# Side-chain changes at the interface of an antibody Fv and a bacterial peptidoglycan-associated protein

Target, the peptidoglycan-associated protein: MTTTSEKDRLAREQALIDESARQEKFRREEEGRLAGVSERTGADTRISQRAFMSEDVYFSYDSAALSSNAQDALRRKAEWMQNHPNVSVIIEGHCDERGTNAYNMALGDRRAESAKAFLVNLGIPRSRMTTISYGEESPAVPSHNESAWARNRRAHFVTE

Starting Fv: VH: QVQLQQSGGGLVQPGGSMKIFCAASGFTFSDAGMDWVRQSPEKGLEWVAEIEIKGVKYETYYAESVKGRFTITRDDSKSRMSLQMNSLRAEDTGIYYCSGGESVIEYWGQGTTVTVSS VL: DIQLTQTPLSLPVSLGDQASISCRSSQSLNPRVAIGRFHWYLQKPGQSPKLLIYKASFRASGVPDRFSGSGSGTDFTLKISSVEAEDLGVYFCSQYNKHTTFGGGTKLEIK

The predicted pose of the binder on its target:
């Protein structure tokens, strides 16, 4: 018989599994797109650049704190940027639709700034990173449910 | 309460040297890039120097007008920053602000007056 | 270096008026970079500058909502919807490109 504490733990685990599956599907689709671009250009650097841009950094509801998964993604971002010293990036903060536009503009900014601060501490100069916020206005998935909202709570990286 | 408390300054002759200081409290100093900004009636607010955090090896940058004459340093263990000013000129006269932040210049000290005059 | 040109240099107003201050950058950065690196400061009489608006449109902590910022590219605007006596001082724009540059300032004066 499952206790209330055990039910809560299993529910949290299922939510993490569901989010991980959605992220993996997105990564597979982006990998296919990047493979197509590489064949046209033949440049290993360009394949790597599109893979870099395709990996978003995700956040929990109403939070700009960096989970261990978010930190791992940012360590991969830092490594790529250290190997490509002439590339600068724009870090775009995003939120799901819940809350006011003004609130979510501020939250998106805090998310982008959290990502930037982590990268600066890993050795990436501030001059190579510009943060902006889109708040809730540019969803990755426009649906109105938790699976979409989880994918919208993100910091997205674009090369300049 | 964030505070940048400045000290030093005063009158110095052209060609002389001076060191000014900034002590920080109320925020994580080691996470903030730090700057000196000066103000004069002739030029308004003028950026002078920047020192970055340990993660980027404390890189320093200087305005062209002060390169080779000024040296910015920081001591994260004491939450302090300083500016060594050598070969001072009349045009270096102004109020010097300690400033900084994690992303934007957000924190400002009270200002330290430096007067370069014979 | 970037040059930032503010207009007007002096802005006399009556209490309750709307005020508008402009800042133009000499260089065209990537539009998103330009916004993300553009800020406004207020220096009240006898005080140090204080951050007012960052990244073109975000109000710093404690800044009343009568202050708003906008702009893109090379042109940025600060607006005060209803000027109060405490708003008096000198407004500076700034933009970061390799290092921080400040505008020449706009003095807001109450008639």
């Amino acid at each position: 018989m499952t206790t209330t504490s055990e039910k809560d733990r299993l529910a949290r685990e299922q939510a993490l599994i569901d989010e991980s599956a959605r992220q993996e599907k997105f990564r597979r689709e982006e990998e296919g797109r990047l493979a197509g671009v590489s064949e046209r250009t033949g440049a290993d650097t360009r394949i790597s650049q599109r893979a870099f841009m395709s990996e978003d950094v995700y956040f929990s509801y109403d939070s700009a704190a960096l989970s261990s998964n978010a930190q791992d993604a940012l360590r991969r971002k830092a490594e790529w940027m250290q190997n490509h010293p002439n590339v600068s990036v724009i870090i775009e903060g995003h939120c799901d639709e819940r809350g006011t536009n003004a609130y979510n503009m501020a939250l998106g900014d805090r998310r982008a700034e959290s990502a930037k601060a982590f990268l600066v501490n890993l050795g990436i100069p501030r001059s190579r990173m510009t943060t902006i916020s889109y708040g809730e206005e540019s969803p990755a998935v426009p649906s109105h449910n938790e699976s979409a909202w989880a994918r919208n709570r993100r910091a997205h990286f674009v090369t300049e | 309460q964030v505070q940048l408390q400045q000290s030093g300054g005063g009158l110095v002759q052209p060609g002389g040297s001076m060191k000014i200081f900034c002590a920080a409290s109320g925020f994580t100093f080691s996470d903030a890039g730090m700057d000196w900004v000066r103000q004069s009636p002739e030029k308004g607010l003028e950026w002078v120097a920047e020192i970055e955090i340990k993660g980027v090896k404390y890189e320093t940058y200087y305005a062209e007008s002060v390169k080779g004459r000024f040296t910015i340093t920081r001591d994260d263990s004491k939450s302090r920053m300083s500016l060594q000013m050598n070969s001072l000129r009349a045009e270096d006269t102004g109020i010097y602000y300690c400033s900084g932040g994690e992303s934007v210049i957000e924190y400002w000290g009270q200002g330290t007056t430096v007067t370069v005059s014979s | 270096d970037i040059q930032l040109t503010q207009t007007p240099l002096s802005l006399p107003v009556s209490l309750g008026d709307q005020a508008s201050i402009s800042c133009r950058s000499s260089q065209s950065l990537n539009p998103r970079v330009a916004i993300g690196r553009f800020h406004w400061y207020l220096q009240k009489p006898g005080q140090s500058p204080k951050l007012l608006i960052y990244k073109a449109s975000f109000r710093a902590s404690g800044v009343p909502d009568r202050f708003s910022g906008s702009g893109s590219g090379t042109d940025f605007t600060l607006k005060i919807s209803s000027v109060e006596a405490e708003d008096l001082g000198v407004y500076f724009c700034s933009q970061y490109n390799k290092h921080t540059t400040f505008g020449g300032g706009t003095k807001l004066e109450i008639k």

The site on the target combined helical residues, including Asp109, Glu113, Val120 and Arg126, with a loop from Gly123 to Pro125 and strands carrying Ile90, Glu92 and Thr130 to Ile132. The heavy chain lay mainly around Val120 and Arg126, while the light chain covered the strands and the region of Asp109. Residues are numbered sequentially along each chain, rather than by an antibody convention.

All structures and binding effects described here were computed, and only experiment could confirm them. Each trial was built on and compared with the reference, the best design up to that point.

## The light-chain loops and the target strands

In the first trial, light-chain Gly36Ala underperformed the starting design in silico. Both residues only grazed target Thr130, Thr131 and Ile132, but neighbouring light-chain contacts disappeared: Arg32 with target Ile90, Val33 with target Glu160, and Arg37 with the backbone of target Ser127. The added methyl group may have disturbed a CDR-L1 shape that depended on the flexibility of glycine.

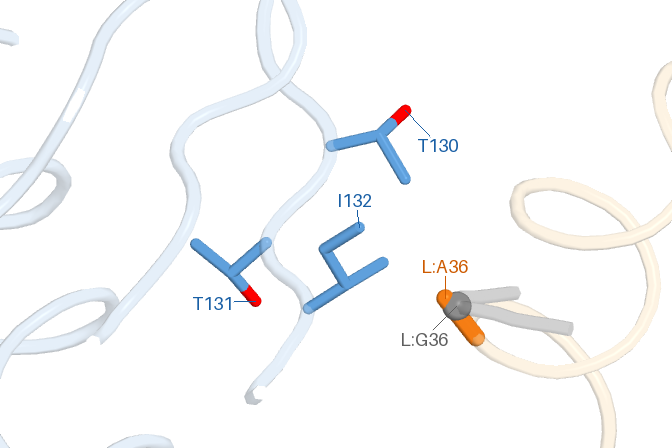
Light-chain Gly36Ala beside target Thr130, Thr131 and Ile132, with the old residue in gray, the new one in orange and the target in blue. Throughout, dashed lines are the polar contacts of just the one model drawn; some don't hold up in repeat predictions, and the text doesn't count them.

Heavy-chain Ile53Val + light-chain Arg37Phe came out far behind in the prediction. In the reference, Ile53 rested against target Val120, and Arg37 hydrogen-bonded to target Thr130 and the Ser127 backbone. Valine has less reach and phenylalanine cannot form such side-chain bonds, but the variant could not be placed reliably on the target, so its contacts were unknown.

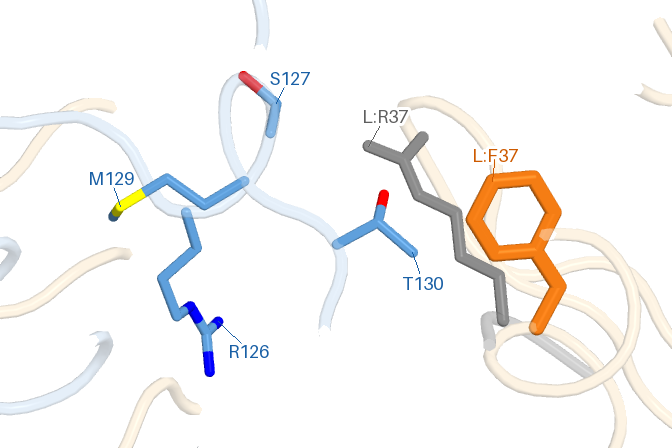
Light-chain Arg37Phe with target Arg126, Ser127, Met129 and Thr130.

Predicted affinity was also much lower with light-chain Arg37Asn + Phe58Glu, and no dependable binding geometry emerged. Asparagine may have been too short to replace the hydrogen bonds of arginine. Glutamate, replacing a ring that lay against target Met105 and Asp109, could have been repelled by that aspartate.

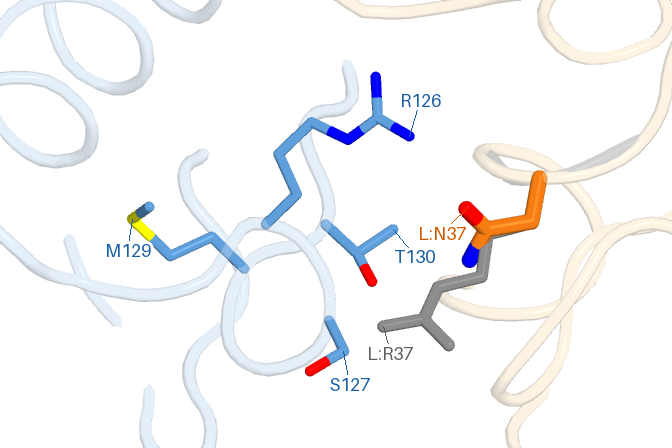
Light-chain Arg37Asn, laid onto the earlier design's pose, near target Ser127 and Thr130.

Light-chain Arg32Gln + Lys55Asn was predicted to diminish binding sharply, leaving the pose uncertain. Arg32 had formed a salt bridge with target Glu92, hydrogen-bonded to Tyr134 and lain along Ile90 and Ile132. Lys55 had paired with target Asp109 and Glu113 and hydrogen-bonded to Thr131. Neutral amides cannot form salt bridges, which plausibly explained the loss, although the share of each change was unresolved.

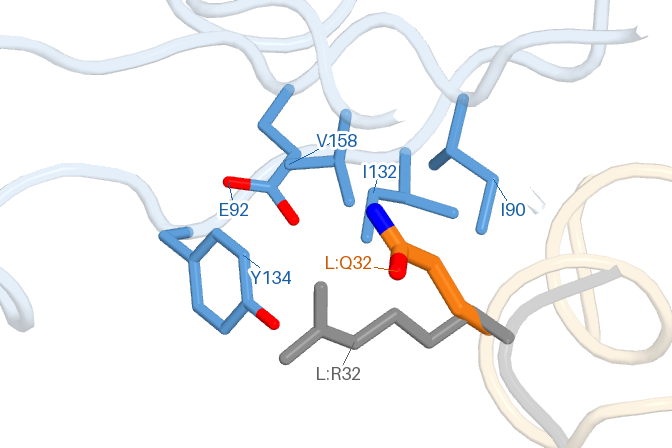
Light-chain Arg32Gln, laid onto the earlier design's pose, near target Ile90, Glu92, Ile132 and Tyr134.

Heavy-chain Glu50Tyr + light-chain Arg32Lys underperformed by a wide margin in silico, again without a credible pose. Tyrosine removed the charge that had paired Glu50 with target Arg126. Lysine kept a positive charge but lacked the flat guanidinium group that had suited target Glu92 and Tyr134. Either could have been responsible, and the starting design remained the reference.

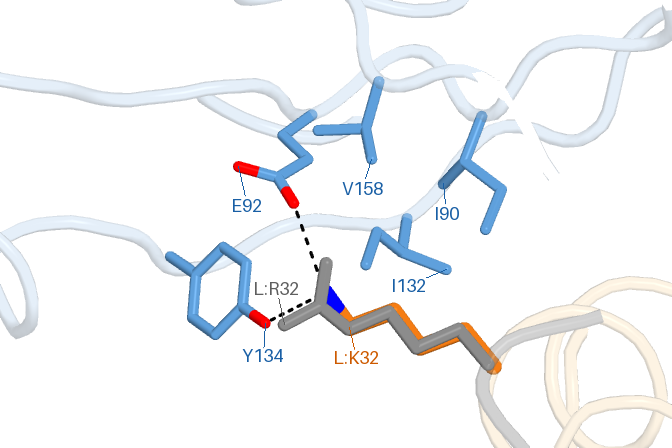
Light-chain Arg32Lys with target Ile90, Glu92, Ile132 and Tyr134.

## The helical face of the site

Heavy-chain Gly55Ala + Glu102His was predicted to boost binding. Position 55 exchanged a backbone-to-backbone hydrogen bond with target Gly123 for packing against Asn121. Glu102 had only brushed target Arg126, whereas His102 hydrogen-bonded to it through its own backbone. Heavy-chain Ser103 also gained a hydrogen bond to target Lys116, while light-chain Val33 lost contact with target Thr130. The heavy-chain loops may have seated better, though neither change could be credited alone. Both were carried into the new reference.

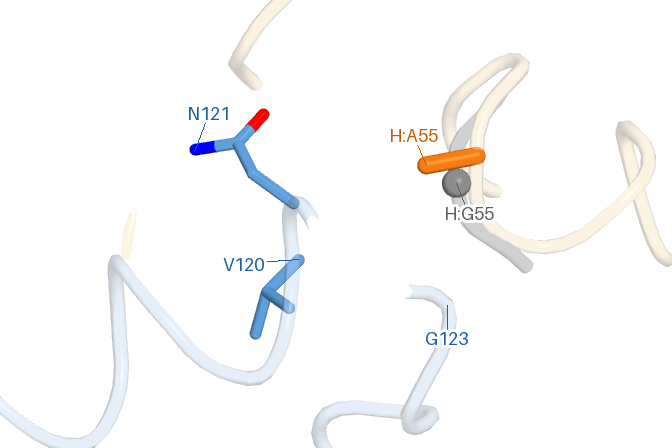
Heavy-chain Gly55Ala near target Val120, Asn121 and Gly123, with the old binder laid onto the new pose.

With light-chain Phe58Leu, predicted affinity was essentially unchanged. Leucine still met target Asp109 but no longer reached Met105, and light-chain Tyr54 gained a hydrogen bond to target Asp109. The loss and gain may have offset each other, suggesting that an aromatic ring was not essential here. The reference kept phenylalanine.

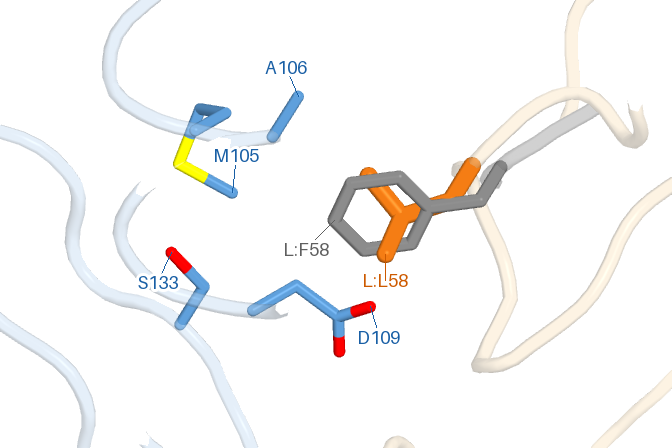
Light-chain Phe58Leu beside target Met105 and Asp109.

Heavy-chain Ile53Phe + His102Gln fell far behind the reference in the prediction. Phenylalanine still lay against target Val120. Gln102 gave up the bond to target Arg126, instead hydrogen-bonding to the side chain and backbone of Glu113 and resting against Lys116 and Ala117. The backbone of heavy-chain Gly101 picked up a bond to target Arg126. These contacts did not explain so large a loss.

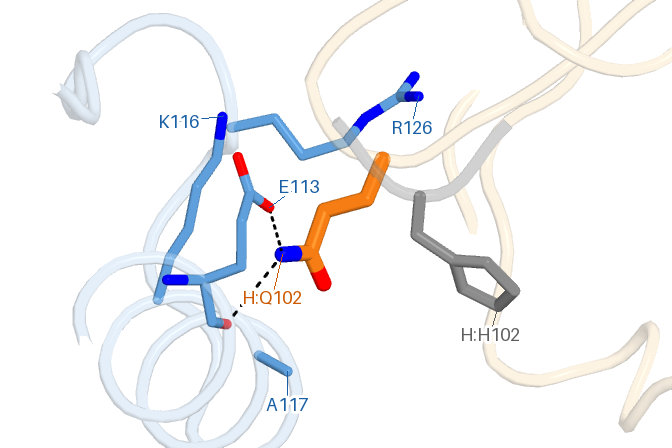
Heavy-chain His102Gln with target Glu113, Lys116, Ala117 and Arg126, the old binder laid onto the new pose.

Light-chain Arg37Trp + Tyr54Asn strongly underperformed in silico and yielded no trustworthy pose. Tryptophan was probably a poor substitute for a flexible donor reaching target Ser127 and Thr130. Tyr54, a framework residue, had only marginal contact with target Asp109, but a structural role could not be excluded.

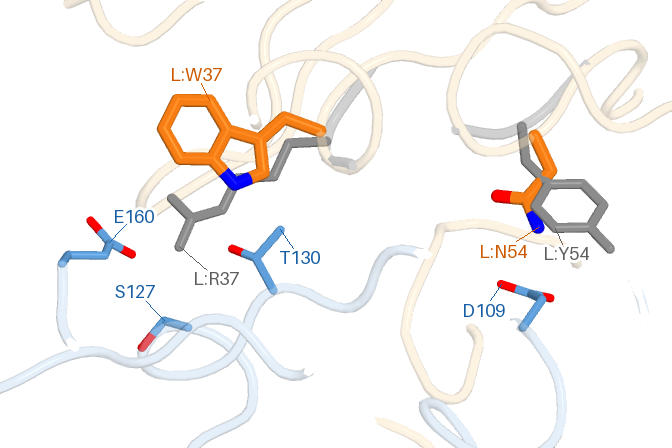
Light-chain Arg37Trp + Tyr54Asn, laid onto the earlier design's pose, with target Asp109, Ser127, Thr130 and Glu160.

Predicted affinity was lower for heavy-chain Ile53Thr + light-chain Val33Ile. Threonine merely skimmed target Val120 and Arg126, where isoleucine had sat firmly against Val120. Light-chain Ile33 kept its contacts with target Ile90 and Glu160 and added Thr130. Weaker hydrophobic packing at heavy-chain position 53 seemed the likelier cause, though it was not isolated.

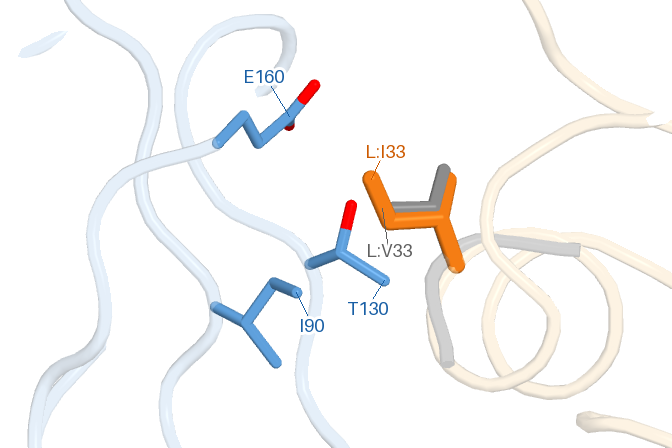
Light-chain Val33Ile beside target Ile90, Thr130 and Glu160.

On its own, heavy-chain Ser103Asn was predicted to diminish binding greatly. Serine had hydrogen-bonded to both target Glu113 and Lys116, whereas asparagine bonded to and pressed against Glu113 alone. A small hydroxyl, able to donate and accept hydrogen bonds, apparently fitted between these opposite charges better than a larger amide.

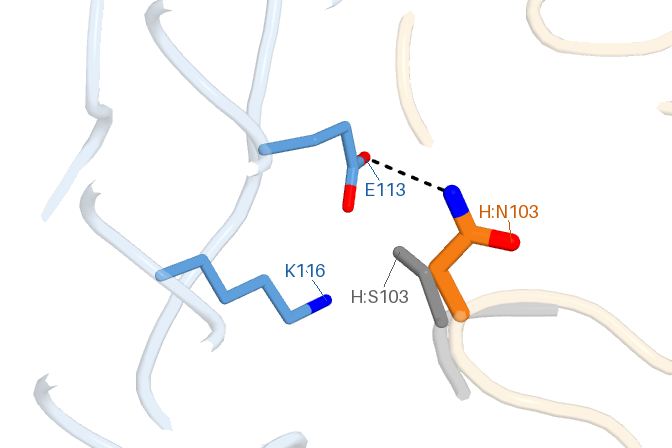
Heavy-chain Ser103Asn beside target Glu113 and Lys116.

## The surface around target Val120 and Arg126

Heavy-chain Val56Leu outperformed the reference in silico. Valine had contacted target Gly123 and Pro125; leucine kept these and extended to Val120 and Ile124. Light-chain Val33 also regained target Thr130. The longer side chain probably buried more of this nonpolar patch, and the change was carried forward.

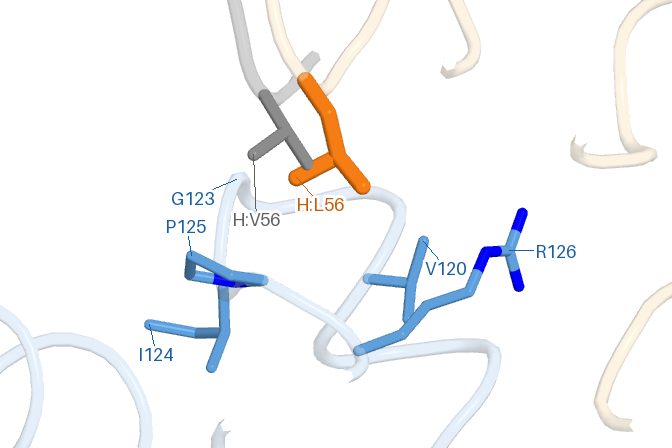
Heavy-chain Val56Leu against target Val120, Gly123, Ile124 and Pro125.

Heavy-chain Gly33Tyr + light-chain Asn97Ser came out ahead in the prediction. Glycine had scarcely reached target Arg126, whereas tyrosine lay against it, although the backbone of heavy-chain Asp31 lost a hydrogen bond to that arginine. Ser97 lightly touched target Ser127, where asparagine had made no steady contact. Aromatic rings pair well with arginine, making tyrosine a plausible but unproven source of the gain. Both changes entered the reference.

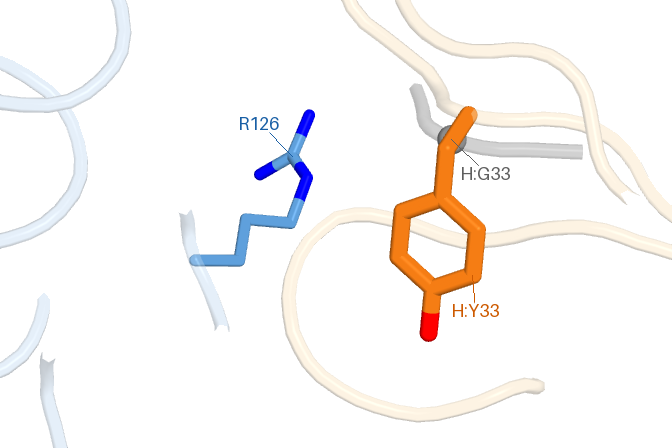
Heavy-chain Gly33Tyr beside target Arg126.

Heavy-chain Tyr33His performed about level with the reference in silico. Histidine likewise rested on target Arg126, and light-chain Tyr96 gained a hydrogen bond to the backbone of target Ser127. Either flat ring therefore seemed adequate, and tyrosine stayed.

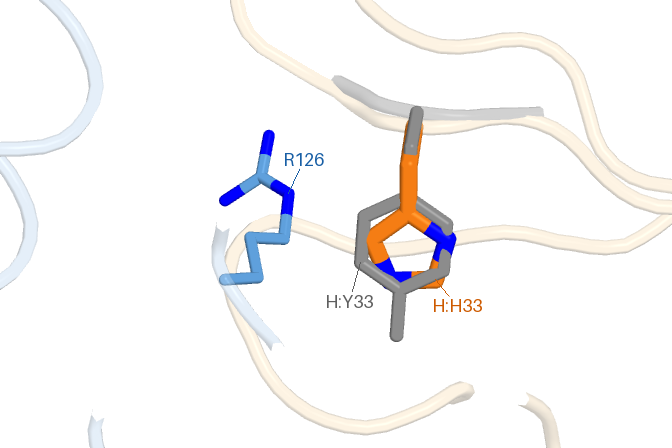
Heavy-chain Tyr33His beside target Arg126.

For heavy-chain Ser103Arg + light-chain Arg37Gln, predicted affinity was far lower. Arg103 formed a salt bridge with target Asp109 and lay against Glu113, but the hydrogen bonds of serine to Glu113 and Lys116 were gone. Gln37 kept the bond to target Thr130 but not that to the Ser127 backbone, and light-chain Val33 lost target Thr130. The new salt bridge apparently could not offset these losses, whichever change mattered more.

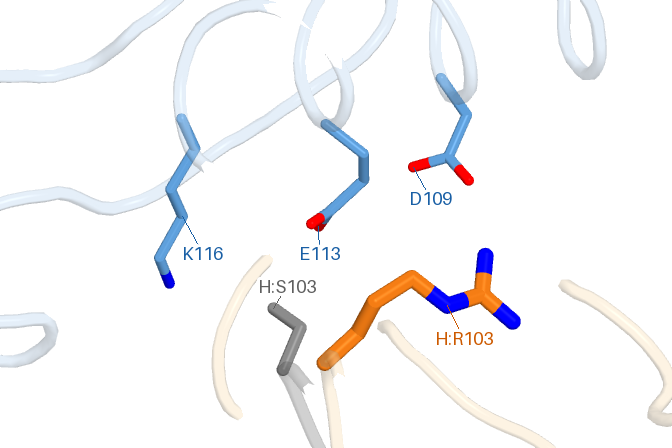
Heavy-chain Ser103Arg with target Asp109, Glu113 and Lys116.

Heavy-chain Ile53Met made no appreciable difference to predicted binding, and methionine still met target Val120. Heavy-chain Glu50 regained its salt bridge to target Arg126, while heavy-chain Glu52 lost its packing and His102 its backbone bond to that arginine. Heavy-chain Leu56 also slipped off target Ile124. These shifts seemed to balance, and isoleucine was retained.

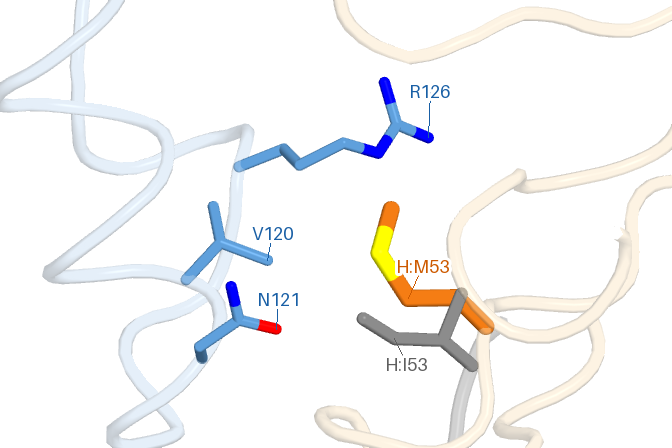
Heavy-chain Ile53Met near target Val120, Asn121 and Arg126.

## The interface as a whole

The best design carried heavy-chain Gly33Tyr + Gly55Ala + Val56Leu + Glu102His and light-chain Asn97Ser. It came out far ahead of the starting Fv in the prediction, with a confidently modelled interface.

Its sequence was: VH: QVQLQQSGGGLVQPGGSMKIFCAASGFTFSDAYMDWVRQSPEKGLEWVAEIEIKALKYETYYAESVKGRFTITRDDSKSRMSLQMNSLRAEDTGIYYCSGGHSVIEYWGQGTTVTVSS VL: DIQLTQTPLSLPVSLGDQASISCRSSQSLNPRVAIGRFHWYLQKPGQSPKLLIYKASFRASGVPDRFSGSGSGTDFTLKISSVEAEDLGVYFCSQYSKHTTFGGGTKLEIK

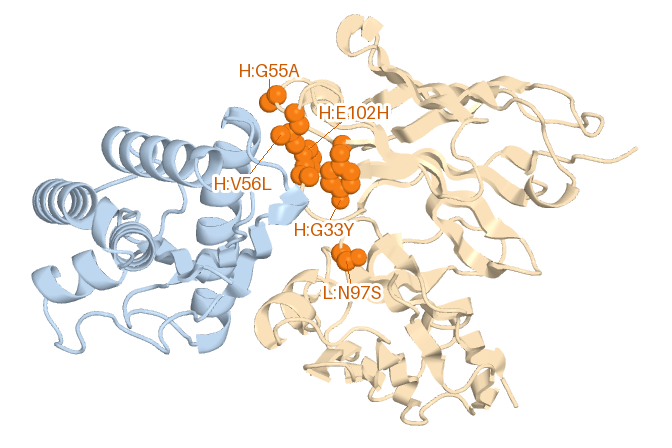
The final complex, with the target in pale blue, the binder in pale orange and the side chains that differ from the start as orange spheres.

On the heavy chain, the predictions favored surrounding target Arg126 with an acidic Glu52, a tyrosine or histidine ring at position 33 and the backbone of His102. They favored aliphatic cover for the target surface from Val120 to Pro125: isoleucine or methionine at 53, leucine at 56 and, less certainly, alanine at 55. Target Glu113 and Lys116 were best served by the small hydroxyl of Ser103.

On the light chain, the predictions favored keeping Arg32 against target Glu92, Lys55 against target Asp109 and Glu113, and Arg37 as a long donor to target Ser127 and Thr130, although these residues were only ever replaced in paired changes. Position 58 accepted phenylalanine or leucine. The predictions argued against removing those basic side chains, enlarging light-chain Gly36 or heavy-chain Ser103, and, more tentatively, placing a small or polar residue at heavy-chain position 53.